Nanobody substitutions against a DUF4129 domain-containing protein

The target is a DUF4129 domain-containing protein from Amycolatopsis.

Target sequence: MAYVAVCAGPLVGFWLASKLPRLADALVDHYRSRRPVPEGPPIERIAADLRRVRLALERIPPRAPALRRRATEQAYDALLAQACRAVGEPQWLDTVPEGLEHEAERLRVEESLHRCGILR

Starting nanobody, numbered sequentially rather than by an antibody scheme: QVQLVESGGGSVQAGGSLRLSCAASGNTSRILLMGWFRQAPGKEREGVAALRTSNGRTYYADSVKGRFTVSLDNAKNTVYLQMNSLKPEDTALYYCAAVLRGSLPSSSPKNGFFYWGQGTQVTVSA

Structure prediction before any mutation:
Amino acid sequence: MAYVAVCAGPLVGFWLASKLPRLADALVDHYRSRRPVPEGPPIERIAADLRRVRLALERIPPRAPALRRRATEQAYDALLAQACRAVGEPQWLDTVPEGLEHEAERLRVEESLHRCGILR
Amino acid sequence: QVQLVESGGGSVQAGGSLRLSCAASGNTSRILLMGWFRQAPGKEREGVAALRTSNGRTYYADSVKGRFTVSLDNAKNTVYLQMNSLKPEDTALYYCAAVLRGSLPSSSPKNGFFYWGQGTQVTVSA
């Protein structure tokens, strides 16, 4: 009864990549491209995820475990970095020291993405 | 542009308290973050505490957590740093700093995020 296979998309994607022997080529597929986008271009999805995670950060209760906040911040920073890669903007979130410099870099990246139209 | 004026520095014995103030003037409606850095002689400048103006969220360096408290008076555009249980290691030149929307540089974080005050000295004797 409980044979619901909940396979995450990453596993399927990895499996597919391993079956497409260097269709490197084909990655093209990438311009996929073609799948016209069931959900729109990747950058728009990154932007939606950024808004969702930012809201989650704002809603973390003050008494929540520090680990929860840290994990959510790491997810947000990863999305910021992903957006920067997609639009060709520089970012140093993974190299600045933790602390106020990191907060300032996050703000810088947010402003950069705002100028690019990605983040509101 | 923004001007930041610190006050409240001075000398105190270990275990004592000081309260630093930083009044912002000018184009303050665009301030996104206000906070404090410090630099001891021969050491790199380090972030001490900050407050994000949009939601009041605070940040503290591990070395000051539990002893320092940052707060903001929006009506006066003034950020405060209450420093309790001071230690000789807290001796440094303390700088107020602010990050403004629209003025963030596109360059390395090392050089450009912050508008800076002139600094106020805090000296903690053993």

All structures and binding effects here come from computation, not measurement.

The first mutant combines A50K and F113I. The binder's Ala50 rests against target Leu100, and its Phe113 against target Ala104 and Glu105. Should the binder carry both, its predicted affinity falls. No reliable binding geometry emerges. A long, charged lysine may fit poorly beside Leu100, but either substitution could be responsible.

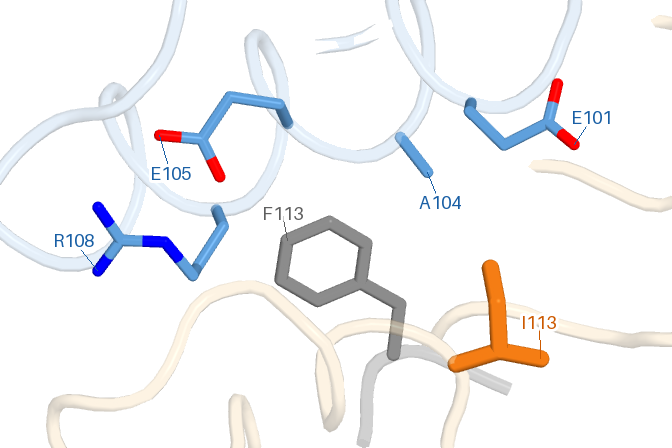
F113I overlaid on the baseline pose, with the old side chain gray, the new one orange, and target Glu101, Ala104, Glu105 and Arg108 blue. Dashes in these pictures mark polar contacts in a single prediction; the text follows the consensus of the predictions, so the two can differ.

L104I and F114N alter the binder's CDR3 loop, where Leu104 grazes target Arg108 and Phe114 meets target Ala104. Carrying both, the binder is predicted to be about as strong as the baseline. Neither new residue keeps a steady contact, suggesting that the old contacts contribute little here.

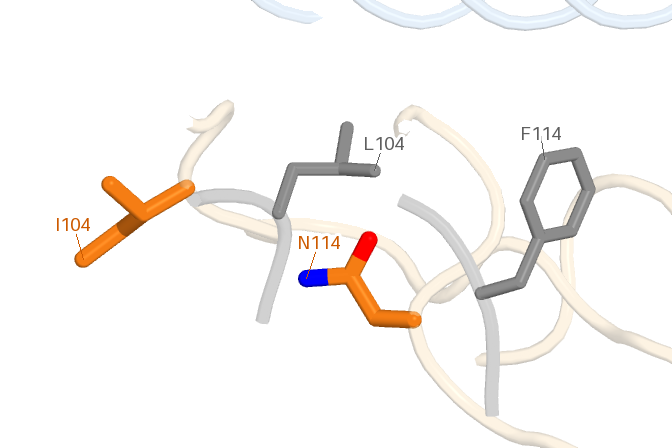
L104I and F114N, with the baseline overlaid on the mutant pose and no target residue near enough to draw.

P105L replaces a CDR3 proline that brushes target Arg108. The mutant's modelled grip is about as tight as before. Leucine finds no lasting partner, so this position seems peripheral.

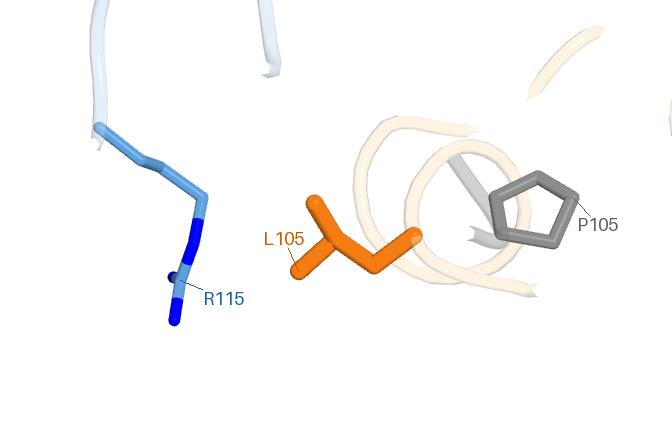
P105L with target Arg115.

L32S changes a CDR1 leucine lying against target Leu107, while S107I changes a CDR3 serine with no stable contact. With both present, the binder's hold is expected to loosen. The complex cannot be modelled confidently. Small, polar serine may leave Leu107 poorly covered, though its effect is not isolated.

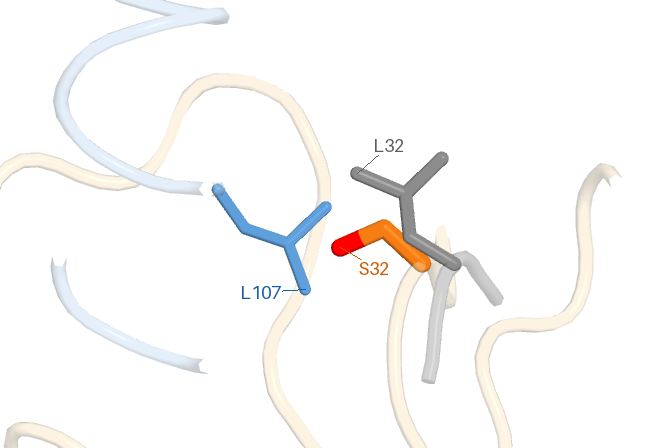
L32S with target Leu107.

S107R and F114L replace that same binder serine and the phenylalanine beside target Ala104. This mutant is predicted to bind about equally well. Neither new side chain engages steadily. The binder shifts, its Tyr59 gaining a hydrogen bond to target Glu103 as its Phe37 leaves target Glu101, changes that may offset each other.

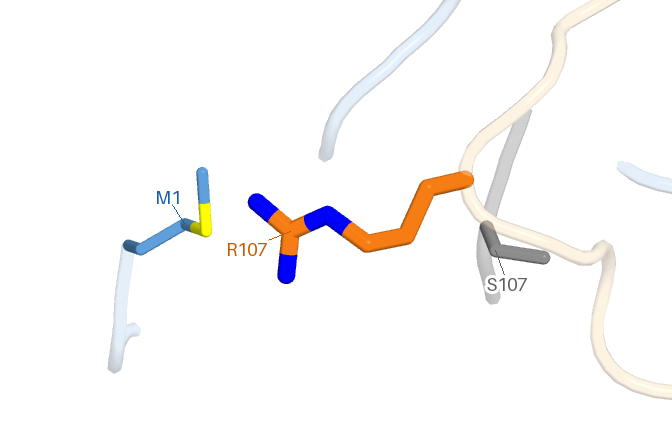
S107R with target Met1, the baseline overlaid on the mutant pose.

L32Y and G102S enlarge the binder's leucine on target Leu107 and a CDR3 glycine that just reaches target Glu111. Should the binder carry them, its computed affinity drops. Its placement becomes uncertain, so crowding at either position is only a possible explanation.

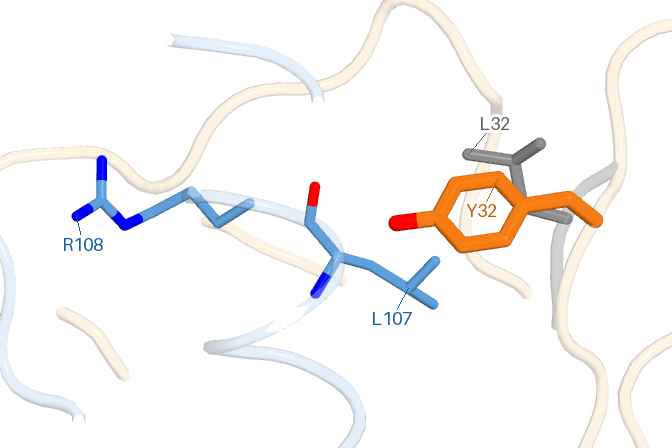
L32Y overlaid on the baseline pose, with target Leu107 and Arg108.

L104V shortens the binder's leucine near target Arg108, and F113Y adds a hydroxyl to the ring on target Ala104 and Glu105. Carrying both, the binder is predicted to be far stronger, and this mutant becomes the baseline. Its Tyr113 keeps the ring's contacts, reaches target Val96 and hydrogen-bonds to Glu105, while its Val104 only skims Arg108. Binder Val99 and Phe114 also gain packing on target Ala104 and Leu100, respectively. Tyrosine plausibly helps by offering the carboxylate a donor without sacrificing packing, although valine may share the credit.

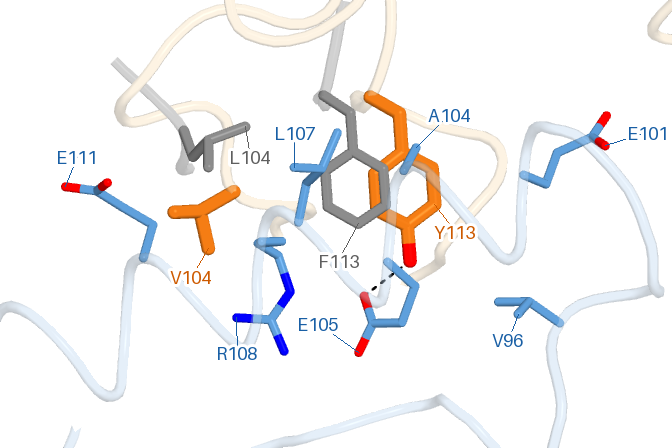
F113Y and L104V with target residues including Val96, Ala104, Glu105 and Arg108.

Y113N replaces that tyrosine, which spans target Val96, Ala104 and Glu105. The mutant's predicted grip is looser than before. Asparagine only brushes target Glu105 and Arg108, the packing just gained by binder Val99 and Phe114 disappears, and binder Arg101 loses a salt bridge to target Glu111. A short polar group apparently cannot match the ring's reach and surface.

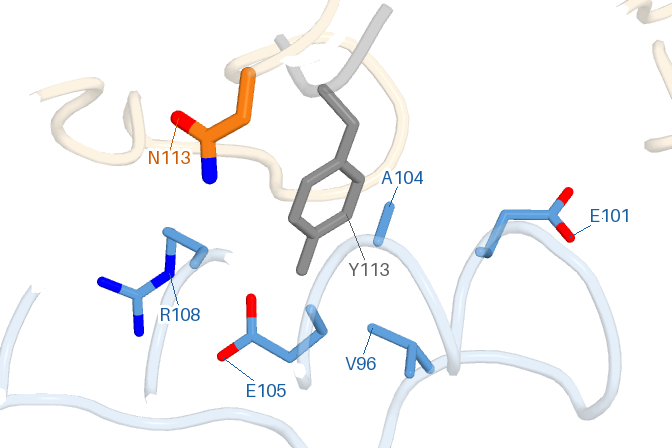
Y113N with target Val96, Glu101, Ala104, Glu105 and Arg108.

R57N removes a CDR2 arginine that forms a salt bridge with target Glu73 but lies near the like-charged target Arg69. V99I enlarges the CDR3 valine on target Ala104. Provided both are present, the modelled hold loosens. The binder's Ile99 keeps its contact, but Asn57 has no steady partner. Binder Leu32 replaces Arg101 in packing against target Glu111, and binder Phe114 leaves target Leu100 and Glu101. Losing the salt bridge may cost more than easing the repulsion returns.

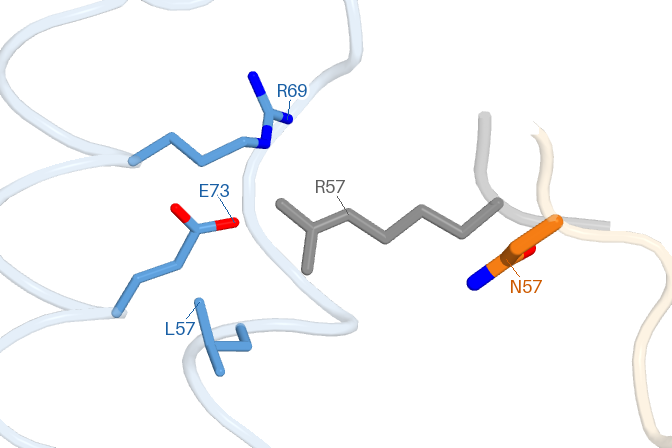
R57N with target Leu57, Arg69 and Glu73.

Y59I replaces a CDR2 tyrosine that touches and hydrogen-bonds to target Glu103, and S108H a CDR3 serine with no steady partner. The mutant is predicted to bind better and becomes the baseline. Its Ile59 settles against target Gly99 and Leu100, while its His108 stays unengaged. Nonpolar packing may be worth more here than the hydrogen bond, which must compete with water.

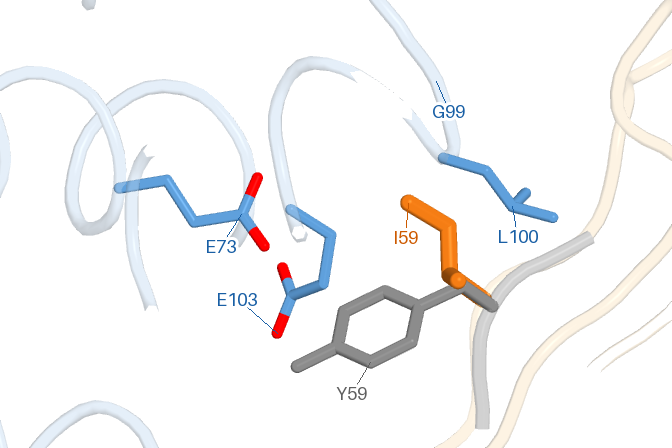
Y59I with target Glu73, Gly99, Leu100 and Glu103.

P105S changes the binder's Pro105, now without a stable target contact. Should the binder carry it, predicted affinity holds roughly steady. Serine merely grazes target Arg108, again suggesting a peripheral position, and the proline stays.

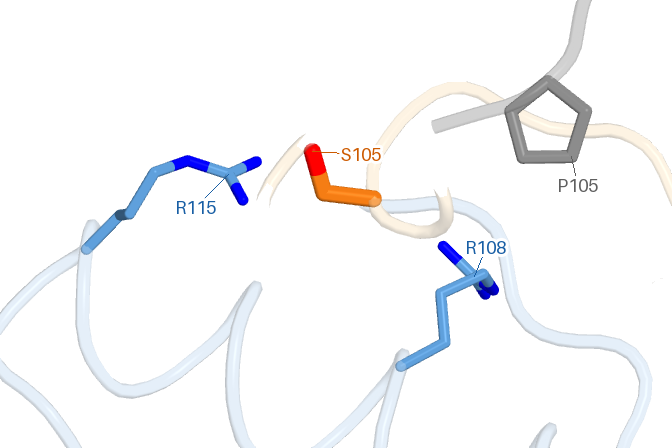
P105S with target Arg108 and Arg115, the baseline overlaid on the mutant pose.

R52Y replaces a CDR2 arginine that lies on target Leu107 and forms salt bridges with target Glu103 and Glu110. Carrying it, the binder is predicted to be stronger, and the substitution joins the baseline. Binder Tyr52 hydrogen-bonds to Glu103 and lies against both it and Leu107. Binder Arg57 and Val104 gain packing on target Arg69 and Arg108, respectively, while binder Leu33 and Val99 lose theirs on target Glu103 and Ala104. A ring tipped with a donor seems to suit this partly nonpolar, partly acidic patch better than a flexible cation.

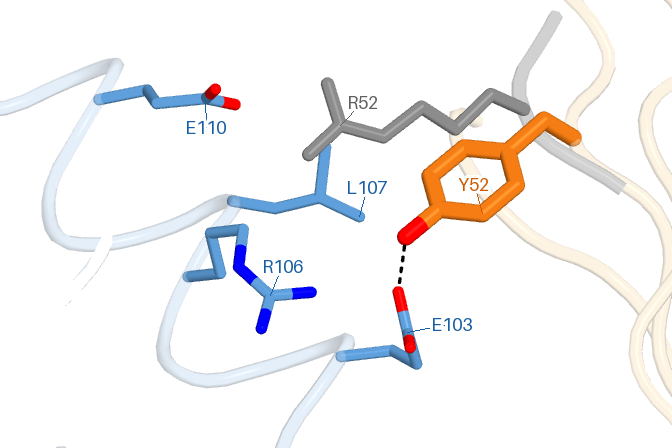
R52Y with target Glu103, Arg106, Leu107 and Glu110.

H108S restores serine where the binder's histidine now lightly touches target Trp92. The mutant's computed grip is essentially unchanged. Serine makes the same faint contact, suggesting that Y59I drives the earlier paired gain. The baseline keeps histidine.

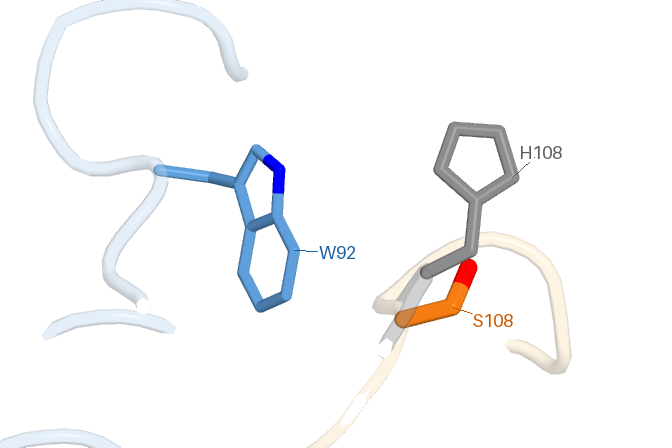
H108S with target Trp92.

Y52A removes the binder's ring from target Glu103 and Leu107. R57D reverses the charge of its arginine, now salt-bridged to Glu103 and close to target Arg69 and Arg106. With both present, the hold is expected to loosen greatly. The binder's Ala52 scarcely reaches Leu107, and its Asp57 finds no partner despite those arginines. The pose shifts, giving binder Leu32 and Leu33 new packing, but its Gly102 loses a backbone hydrogen bond to target Glu111 and its Phe114 leaves target Leu100. Removing both partners of Glu103 is a likely cause.

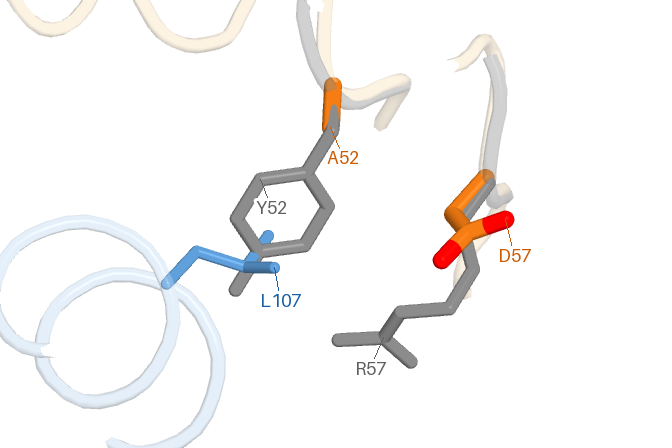
Y52A and R57D with target Leu107, the baseline overlaid on the mutant pose.

Y52F and R57Y alter the same binder pair, taking away the hydroxyl and the positive charge that engage target Glu103. This mutant is predicted to bind far worse. No dependable pose is available to explain why, but aromatic rings alone seem insufficient, and the glutamate may need its polar partners.

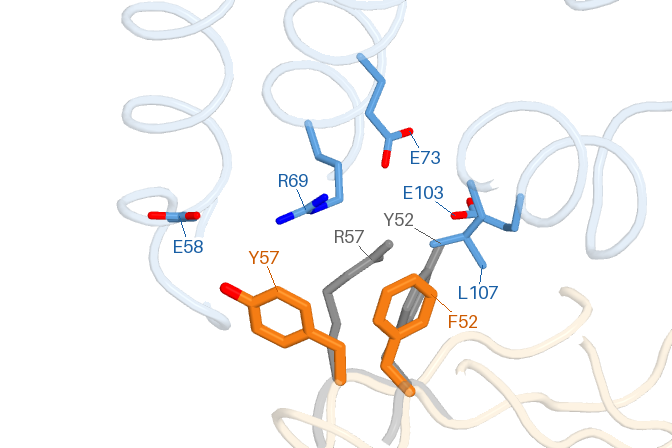
Y52F and R57Y overlaid on the baseline pose, with target residues including Arg69, Glu73, Glu103 and Leu107.

L33I reshapes a CDR1 leucine on target Leu107, and G102A adds a methyl to the binder glycine whose backbone bonds to target Glu111. Should the binder carry both, its predicted affinity falls sharply. No convincing pose results. Branching closer to the backbone could spoil the packing, or the loop may need glycine's small size and flexibility; the two effects cannot be separated.

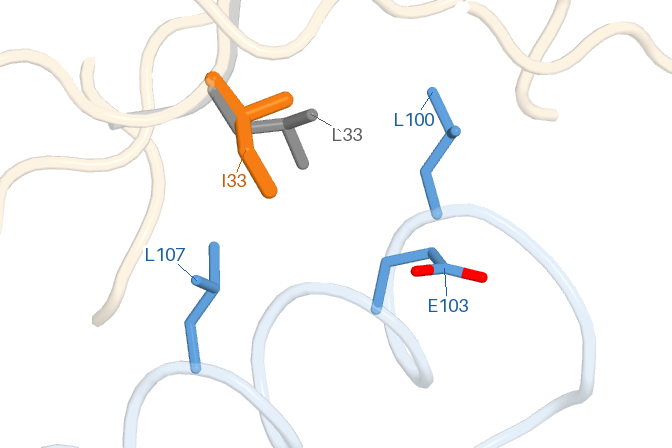
L33I overlaid on the baseline pose, with target Leu100, Glu103 and Leu107.

Y52I and I59N replace the binder's tyrosine on target Glu103 and Leu107 and its isoleucine, now on target Leu100 and Glu103. Carrying both, the binder is predicted to be far weaker than the baseline. Its contacts cannot be assigned reliably, but isoleucine has no side-chain donor for the glutamate, and asparagine is probably a poor partner for Leu100.

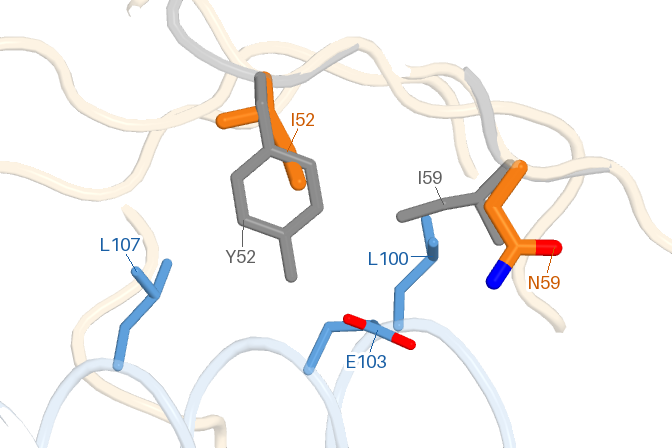
Y52I and I59N overlaid on the baseline pose, with target Leu100, Glu103 and Leu107.

The best design overall carries R52Y, Y59I, L104V, S108H and F113Y. It is predicted to bind far better than the starting nanobody, with moderate confidence in the modelled interface.

Final sequence: QVQLVESGGGSVQAGGSLRLSCAASGNTSRILLMGWFRQAPGKEREGVAALYTSNGRTIYADSVKGRFTVSLDNAKNTVYLQMNSLKPEDTALYYCAAVLRGSVPSSHPKNGYFYWGQGTQVTVSA

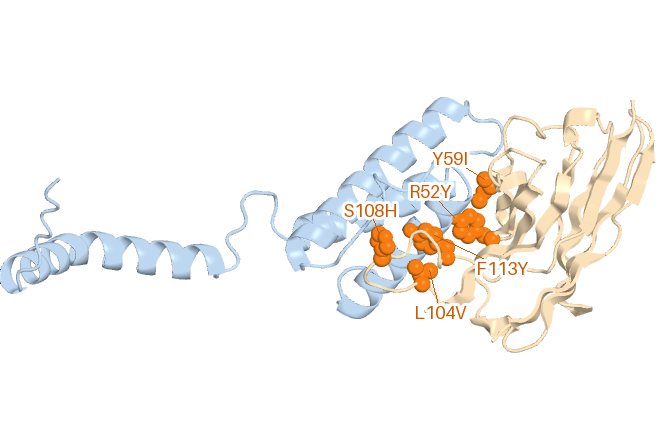
The final complex, with the target pale blue, the binder pale orange and the substituted side chains as orange spheres.

Against this target, the predictions favor covering the helical Leu100, Ala104 and Leu107 with nonpolar side chains while supplying polar partners for the neighboring glutamates. Tyrosines at binder positions 52 and 113 do both jobs, bonding to target Glu103 and Glu105, and have the clearest support from single substitutions. Binder Leu32 and Leu33 cover target Leu107, while binder Phe37, Ala50, Ile59 and Phe114 surround target Leu100. The binder's Arg57 and Gly102 backbone add polar links to target Glu103 and Glu111, respectively, and its Val104 and Pro109 rest on target Arg108 and Trp92.

The predictions argue against removing either tyrosine ring. Less directly, through paired substitutions, they also disfavor losing the positive charge at binder position 57, enlarging Gly102, altering Leu32 or Leu33, and placing lysine at 50 or asparagine at 59. Binder positions 105 and 108 tolerate the substitutions tried but offer no evident gain.